# Shaping a nanobody against a HicA family toxin

The target was an addiction module toxin of the HicA family, the toxic half of a bacterial toxin-antitoxin pair.

Target sequence: MSRLSIVDARTLEKMLLSIGFQKTRQKGSHAFYRHPDGRTTTIPHHPGRDLSRPLIREILKEADLQPDQFHQLLQSL

Starting nanobody: QVQLQESGGGTVQPGGSLKLSCSAAPETFSSLAVVGWFRQAPGQEREFVAGINLIVDSTYYADSVKGRFTISRDNAMNAVYLQMNSVKAEDTAVYYCAARTKVGVPTSPEEYDYWGQGTQVTVSS

Structure prediction before any mutation:
């Protein structure tokens, strides 16, 4: 059974930047990202903690990334 | 070793169109994450023209070509294309296909691991 890989905020941020999202602002621990095509998402940055799978799933949905694209991008970071 | 091959260069009148192709062996293409087109006019540095992320099909363009050039790919042919429309004299250059295994579409040539030999595009009236 395939499950989403667990990653930390820095890894997911690197992935979003690599596909064209831009960091627009920071509010507390939360960083906001926008793609020129209008997609947006938010990643909480807590040093030393991985993101939960439900949160990763929500961010991927907002970024319009399928699970297999997520894993392919992760392997190519 | 990855070998990229450009084709489709030639002479075209201002306002005309030309389509460039970049291809590689199928097993080579499966290892690439990004393909980009660069160009170099005499006496100039190589400059970014367009790029495509092969995982998500996102495309990126230099401001000087937006609205005139389109980058696309064909998975069945293991090829990436640069459709050049409404060409101008300043588009005259040697066009290079470049590729990398890491995601992200940087505009710096140093970030690309593999390069073709180049194809000449000449825009003349």
């Amino acid at each position: 059974m395939s499950r989403l890989s667990i990653v930390d905020a820095r890894t997911l941020e690197k992935m979003l930047l690599s596909i064209g999202f831009q960091k627009t602002r920071q509010k507390g621990s939360h960083a906001f990202y926008r793609h020129p095509d209008g997609r947006t998402t938010t990643i909480p940055h807590h040093p030393g903690r991985d993101l939960s799978r439900p949160l990763i799933r929500e961010i991927l949905k907002e970024a319009d990334l399928q699970p297999d694209q997520f894993h392919q991008l992760l392997q190519s970071l | 070793q990855v070998q990229l091959q450009e084709s489709g260069g030639g002479t075209v009148q201002p306002g005309g169109s030309l389509k460039l192709s970049c291809s590689a062996a199928p097993e080579t293409f499966s290892s690439l994450a990004v393909v980009g087109w660069f160009r170099q006019a005499p006496g100039q540095e190589r400059e970014f023209v367009a790029g495509i992320n092969l995982i998500v099909d996102s495309t990126y363009y230099a401001d000087s070509v937006k609205g005139r050039f389109t980058i696309s790919r064909d998975n069945a042919m293991n090829a990436v294309y640069l459709q050049m429309n409404s060409v101008k004299a300043e588009d005259t250059a040697v066009y290079y296909c470049a590729a990398r295994t890491k995601v992200g579409v940087p505009t710096s040539p140093e970030e690309y691991d593999y390069w073709g030999q180049g194809t000449q595009v000449t825009v003349s009236s």

The site spanned two helical stretches of the target, one carrying S18 and I19, the other Q69, Q72, L73 and S76, along with loop residues G20, L65 and L77. The nanobody initially met it through I55, V56 and Y60 in CDR2 and V103 in CDR3. Numbering runs sequentially along each chain, without an antibody scheme.

Nothing was tested at the bench: all structures and outcomes were computed. In each round, a script made one or two replacements in the reference, the best design up to that point.

## Round 1: V105Q

V105Q in CDR3 came out ahead in the prediction and became the reference. Valine had made no lasting contact, whereas glutamine hydrogen-bonded to the backbone of target L17. Its longer, amide-tipped side chain probably supplied the reach and polarity that valine lacked.

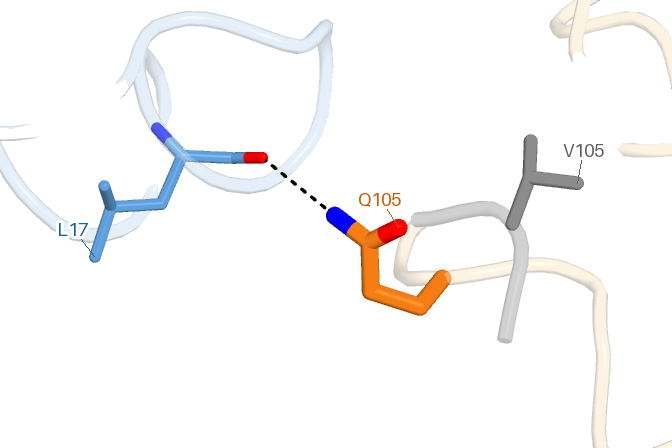
V105Q beside target L17, with the old side chain in gray, the new one in orange and the target in blue. Each close-up shows one of several predicted models, with close polar atoms joined by dashes; the text goes by what most predictions agree on, which may be fewer bonds.

## Round 2: V103F

V103F in CDR3 was predicted to weaken binding sharply and was dropped. Valine had nestled against target S18, S76 and L77, its backbone hydrogen-bonded to that of S76. The variant could not be placed reliably, perhaps because the ring needed too much room.

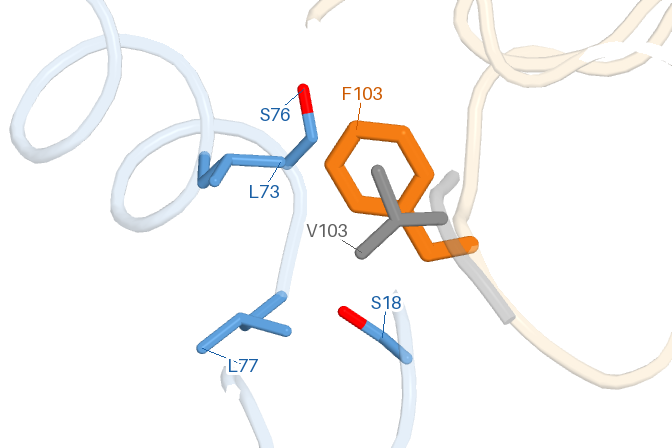
V103F with target S18, L73, S76 and L77.

## Round 3: I55F and K102Y

With I55F in CDR2 and K102Y in CDR3, computed binding went down steeply, and neither was kept. I55 had rested against target Q69, Q72 and L73, with a backbone hydrogen bond to Q69, while K102 had only grazed target Q75, S76 and L77. No dependable arrangement emerged for the variant, and either ring could have been responsible.

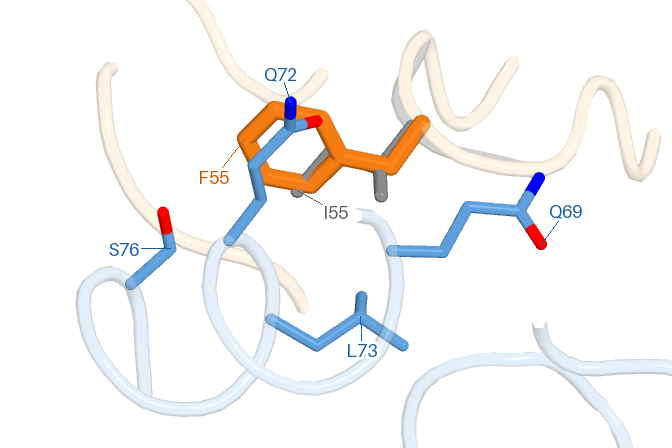
I55F laid onto the earlier design's pose, with target Q69, Q72, L73 and S76.

## Round 4: S31R

S31R in CDR1 left predicted binding essentially unchanged, so the reference stood. Neither serine nor arginine held a contact with the target, suggesting that the added positive charge found no partner.

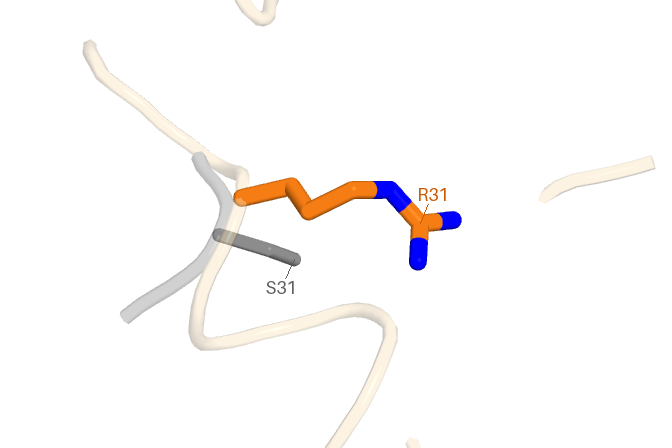
S31R, with no target residue close enough to draw.

## Round 5: V56T and E110D

The pairing of V56T in CDR2 with E110D in CDR3 was computed to be unfavorable and was set aside. Valine had leaned on target I19, but threonine only skimmed I19, L65, Q69 and L73. Binder position 110 stayed out of contact. That pointed toward V56T, though this round alone could not separate the two.

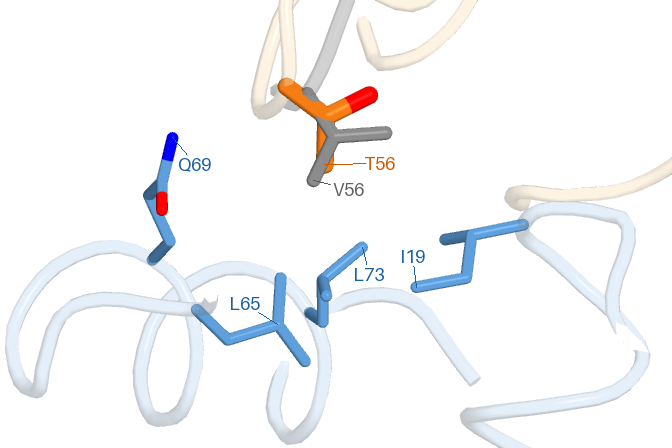
V56T with target I19, L65, Q69 and L73.

## Round 6: A33Q

A33Q in CDR1 came out behind in the prediction and was discarded. Glutamine settled against target S76, which alanine had hardly reached. Binder V103 also gained contact with target L73, and binder Q105 a hydrogen bond to the backbone of target G20. These gains did not explain the outcome.

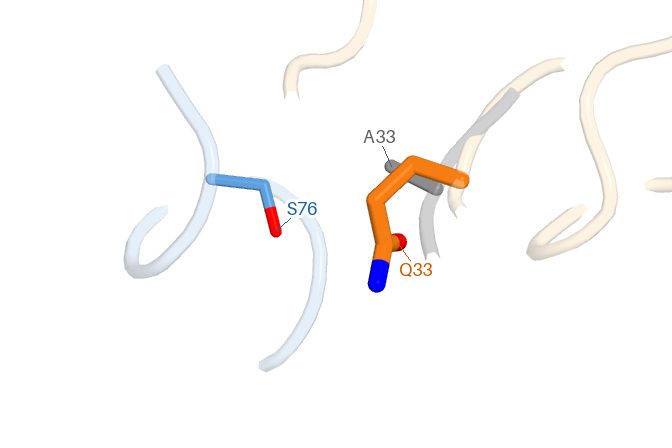
A33Q beside target S76.

## Round 7: I55P and G104S

Computed binding fell a long way with I55P in CDR2 and G104S in CDR3, leaving the reference in place. Proline retained contact with target L73 but lost Q72 and Q69, including the hydrogen bond. Serine, like glycine, merely brushed target S18. New contacts from binder N53, V56 and V103 did not compensate. Proline's compact ring and missing backbone NH offered a plausible cause, although serine may have contributed.

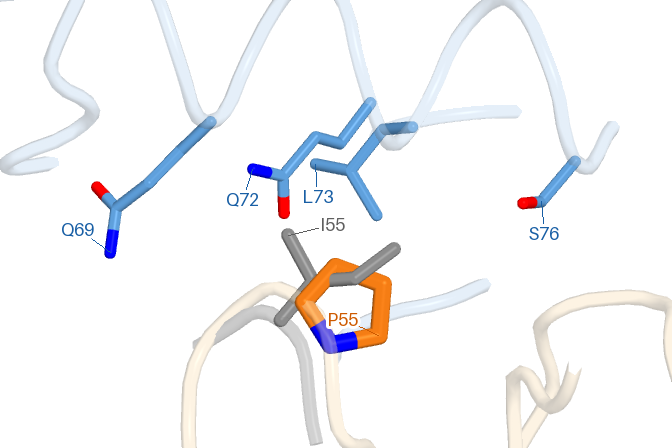
I55P with target Q69, Q72, L73 and S76.

## Round 8: T28V and Q105V

Together, T28V in CDR1 and Q105V in CDR3 were predicted to weaken binding and were rejected. Binder position 28 had no stable contact either way, while restoring valine at 105 removed the hydrogen bond to target L17. Since this undid round 1, losing glutamine was the likelier cause.

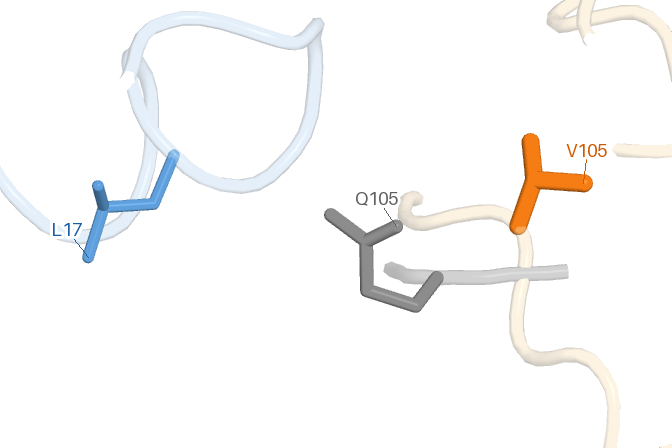
Q105V beside target L17.

## Round 9: I55W and G104A

The variant with I55W and G104A finished far behind in the prediction and was dropped. Its position on the target was uncertain. Tryptophan may have been too bulky for isoleucine's place against target Q69, Q72 and L73, or alanine may have disturbed CDR3 near target S18.

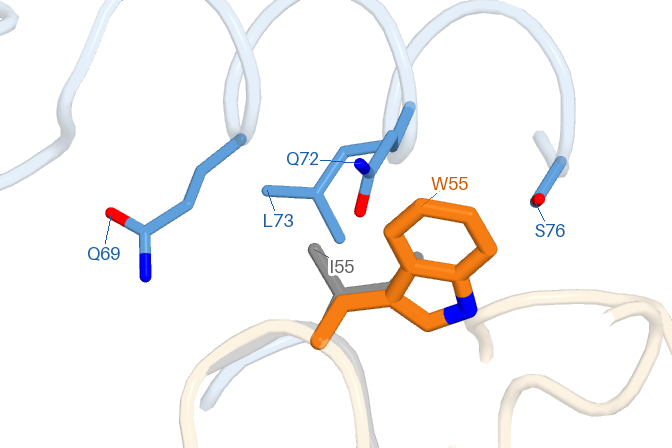
I55W laid onto the earlier design's pose, with target Q69, Q72, L73 and S76.

## Round 10: V103P

V103P was computed to be highly unfavorable, so valine stayed. No trustworthy complex emerged. Proline restricts the backbone and cannot donate a hydrogen bond, so it may have disrupted the main-chain pairing with target S76.

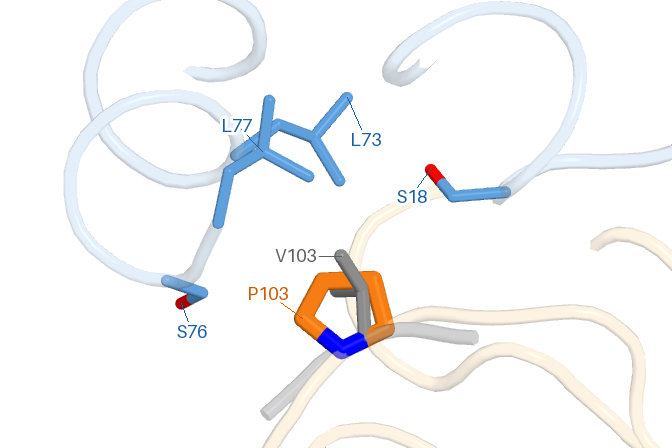
V103P with target S18, L73, S76 and L77.

## Round 11: N53S

Computed binding went down with N53S in CDR2, which was not kept. Asparagine had lightly touched target S18, I19 and L73, and the shorter serine made no persistent contact. Even that marginal reach may have been useful.

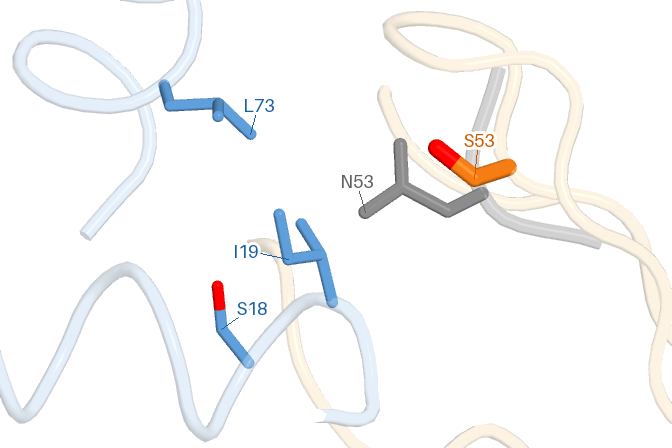
N53S with target S18, I19 and L73.

## Round 12: V103L and G104P

The neighboring replacements V103L and G104P came out behind in the prediction, and the reference held. Leucine preserved the contacts with target S18 and S76, including the backbone hydrogen bond, but lost L77. Proline only grazed target S18, and binder K102 gained a hydrogen bond to the backbone of target Q75. The loop apparently fitted less well, though neither replacement could be singled out.

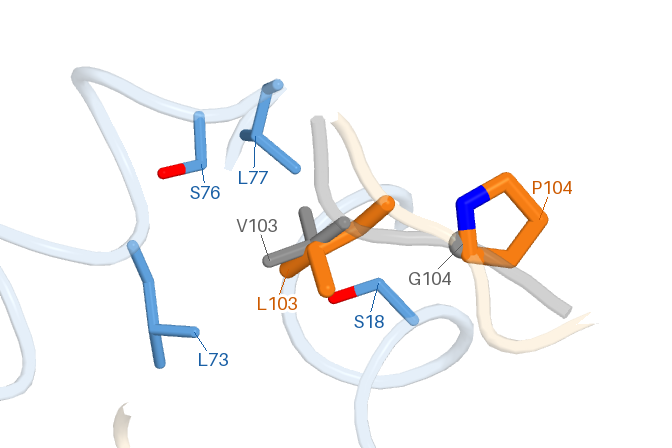
V103L and G104P with target S18, L73, S76 and L77.

## Round 13: V56T

On its own, V56T was predicted to weaken binding, and valine was retained. As in round 5, firm contact with target I19 gave way to glancing ones, so E110D was not needed for a loss. Threonine swaps one of valine's methyl groups for a hydroxyl, probably a poor match for this largely hydrophobic patch.

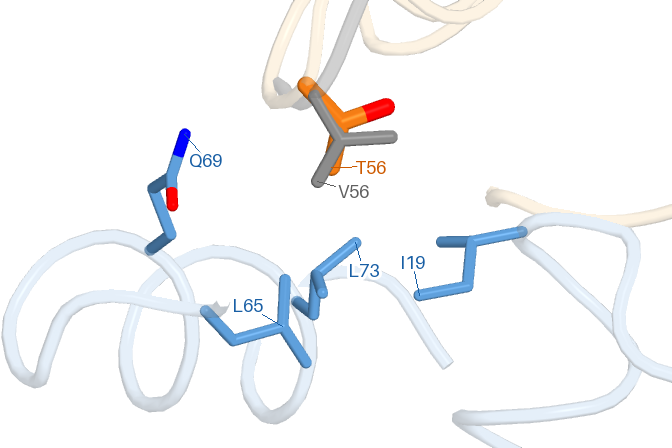
V56T among target I19, L65, Q69 and L73.

## Round 14: T101E

T101E in CDR3 was predicted to strengthen binding and joined Q105 in the reference. Glutamate, like threonine, scarcely met target S76, so its own contacts did not explain the gain. Elsewhere, binder V103 picked up target L73 and binder Q105 bonded to the backbone of target G20, but both had also happened in the unfavorable round 6.

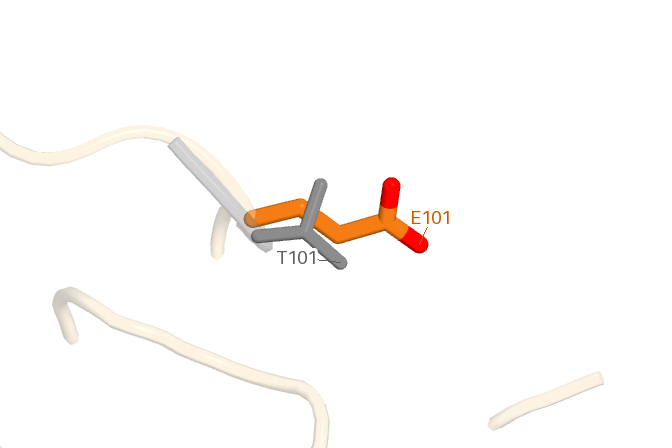
T101E, with no target residue near enough to draw.

## Round 15: N53H and V103T

Computed binding went up with N53H in CDR2 and V103T in CDR3, and both were carried forward. Histidine lay against target I19, which asparagine had only brushed. Threonine kept valine's contacts with target S18, S76 and L77 and the backbone bond to S76, lost L73, and added a hydrogen bond to S18. Binder G104 also formed a backbone-to-backbone hydrogen bond with S18, while binder V56 lost contact with target Q69.

Threonine's valine-like shape and extra hydroxyl plausibly suited a spot flanked by serines, but the credit could not be divided between the two replacements.

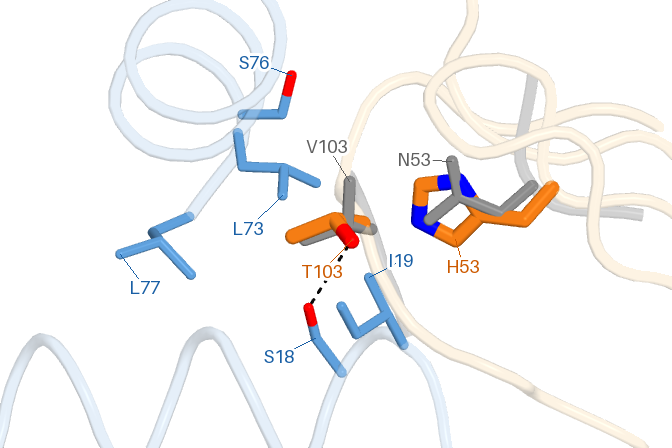
V103T and N53H with target S18, I19, L73, S76 and L77.

## Round 16: T103Y

T103Y fell far behind in the prediction and was rejected. Threonine had fitted against target S18, S76 and L77, whereas the tyrosine variant had no reliable placement. Echoing round 2, this suggested too little space for an aromatic ring, even one bearing a hydroxyl.

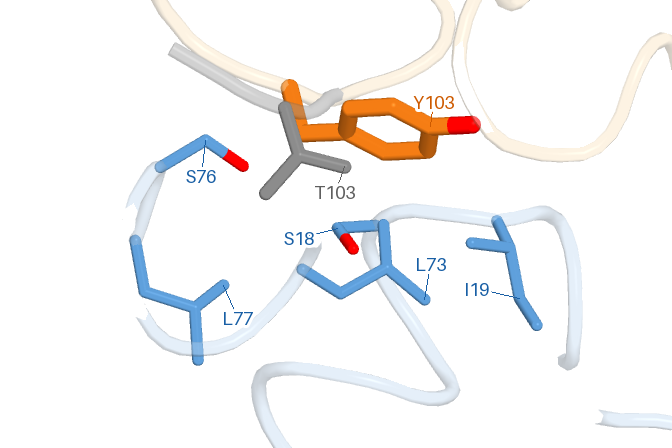
T103Y with target S18, I19, L73, S76 and L77.

## Round 17: G104K

G104K was computed to be strongly unfavorable, so glycine remained. Its backbone hydrogen bond with target S18 gave way to a faint touch from lysine. Binder Q105 gained contact with target I19 but lost its bond to G20. Glycine may have allowed a loop shape that lysine could not easily adopt.

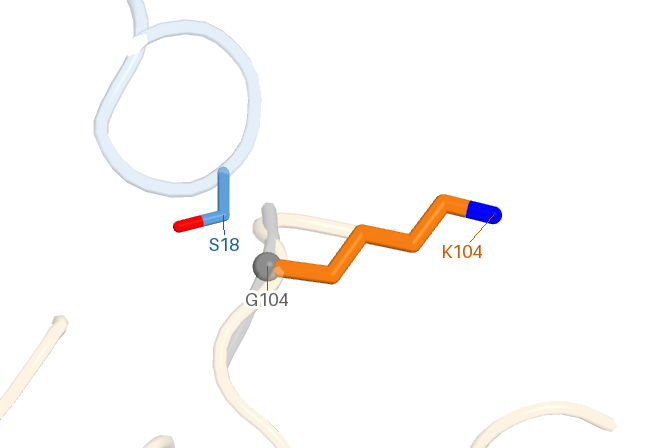
G104K beside target S18.

## Round 18: G104N

G104N sent computed binding sharply down and was discarded. Asparagine did sit against target S18, yet the backbone bond to S18 vanished, as did the bond from binder Q105 to target G20. Two different side chains had now cost the same bonds, again implicating glycine's backbone freedom.

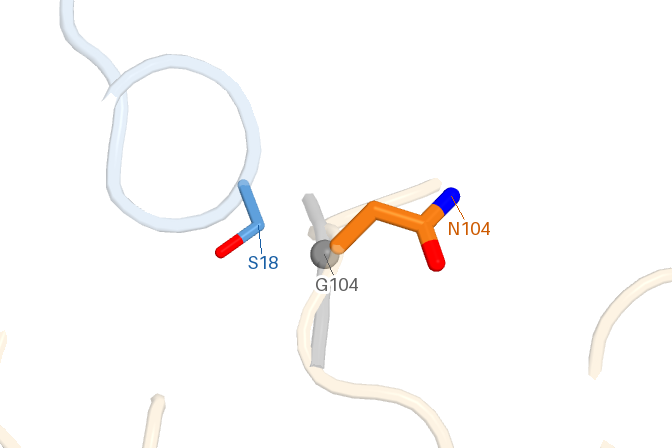
G104N beside target S18.

## The final design and what the target wants

The best design came from round 15. It carried N53H, T101E, V103T and V105Q, and came out far ahead of the start in the prediction, with a confidently modelled interface.

Final nanobody: QVQLQESGGGTVQPGGSLKLSCSAAPETFSSLAVVGWFRQAPGQEREFVAGIHLIVDSTYYADSVKGRFTISRDNAMNAVYLQMNSVKAEDTAVYYCAAREKTGQPTSPEEYDYWGQGTQVTVSS

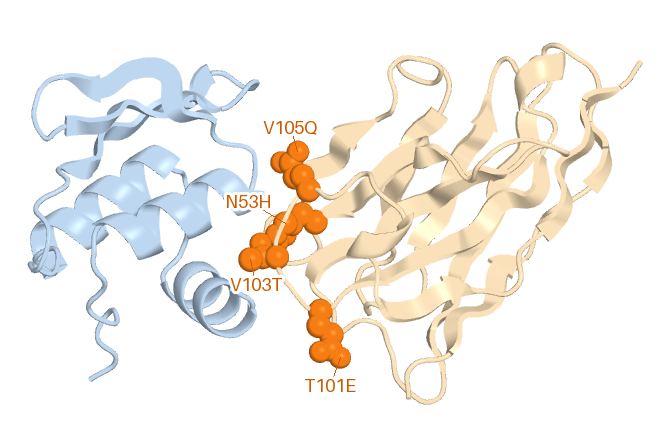
The final complex, with the target in pale blue, the binder in pale orange and side chains that differ from the start as orange spheres.

In CDR2, the predictions favored branched hydrophobic side chains: I55 against target Q69, Q72 and L73, and V56 against target I19. In CDR3, they favored a compact residue at 103 paired with the backbone of target S76, glycine at 104 bonded to target S18, and glutamine at 105 reaching the target backbone at G20. Threonine at 103 was favored jointly with histidine at 53, which lay against target I19. Glutamate at 101 helped for no evident structural reason.

The predictions argued against aromatic rings or proline at binder position 103, lysine or asparagine at 104, threonine at 56, serine at 53 and glutamine at 33. Aromatics and proline at 55 also looked risky, although each was tried only alongside another replacement.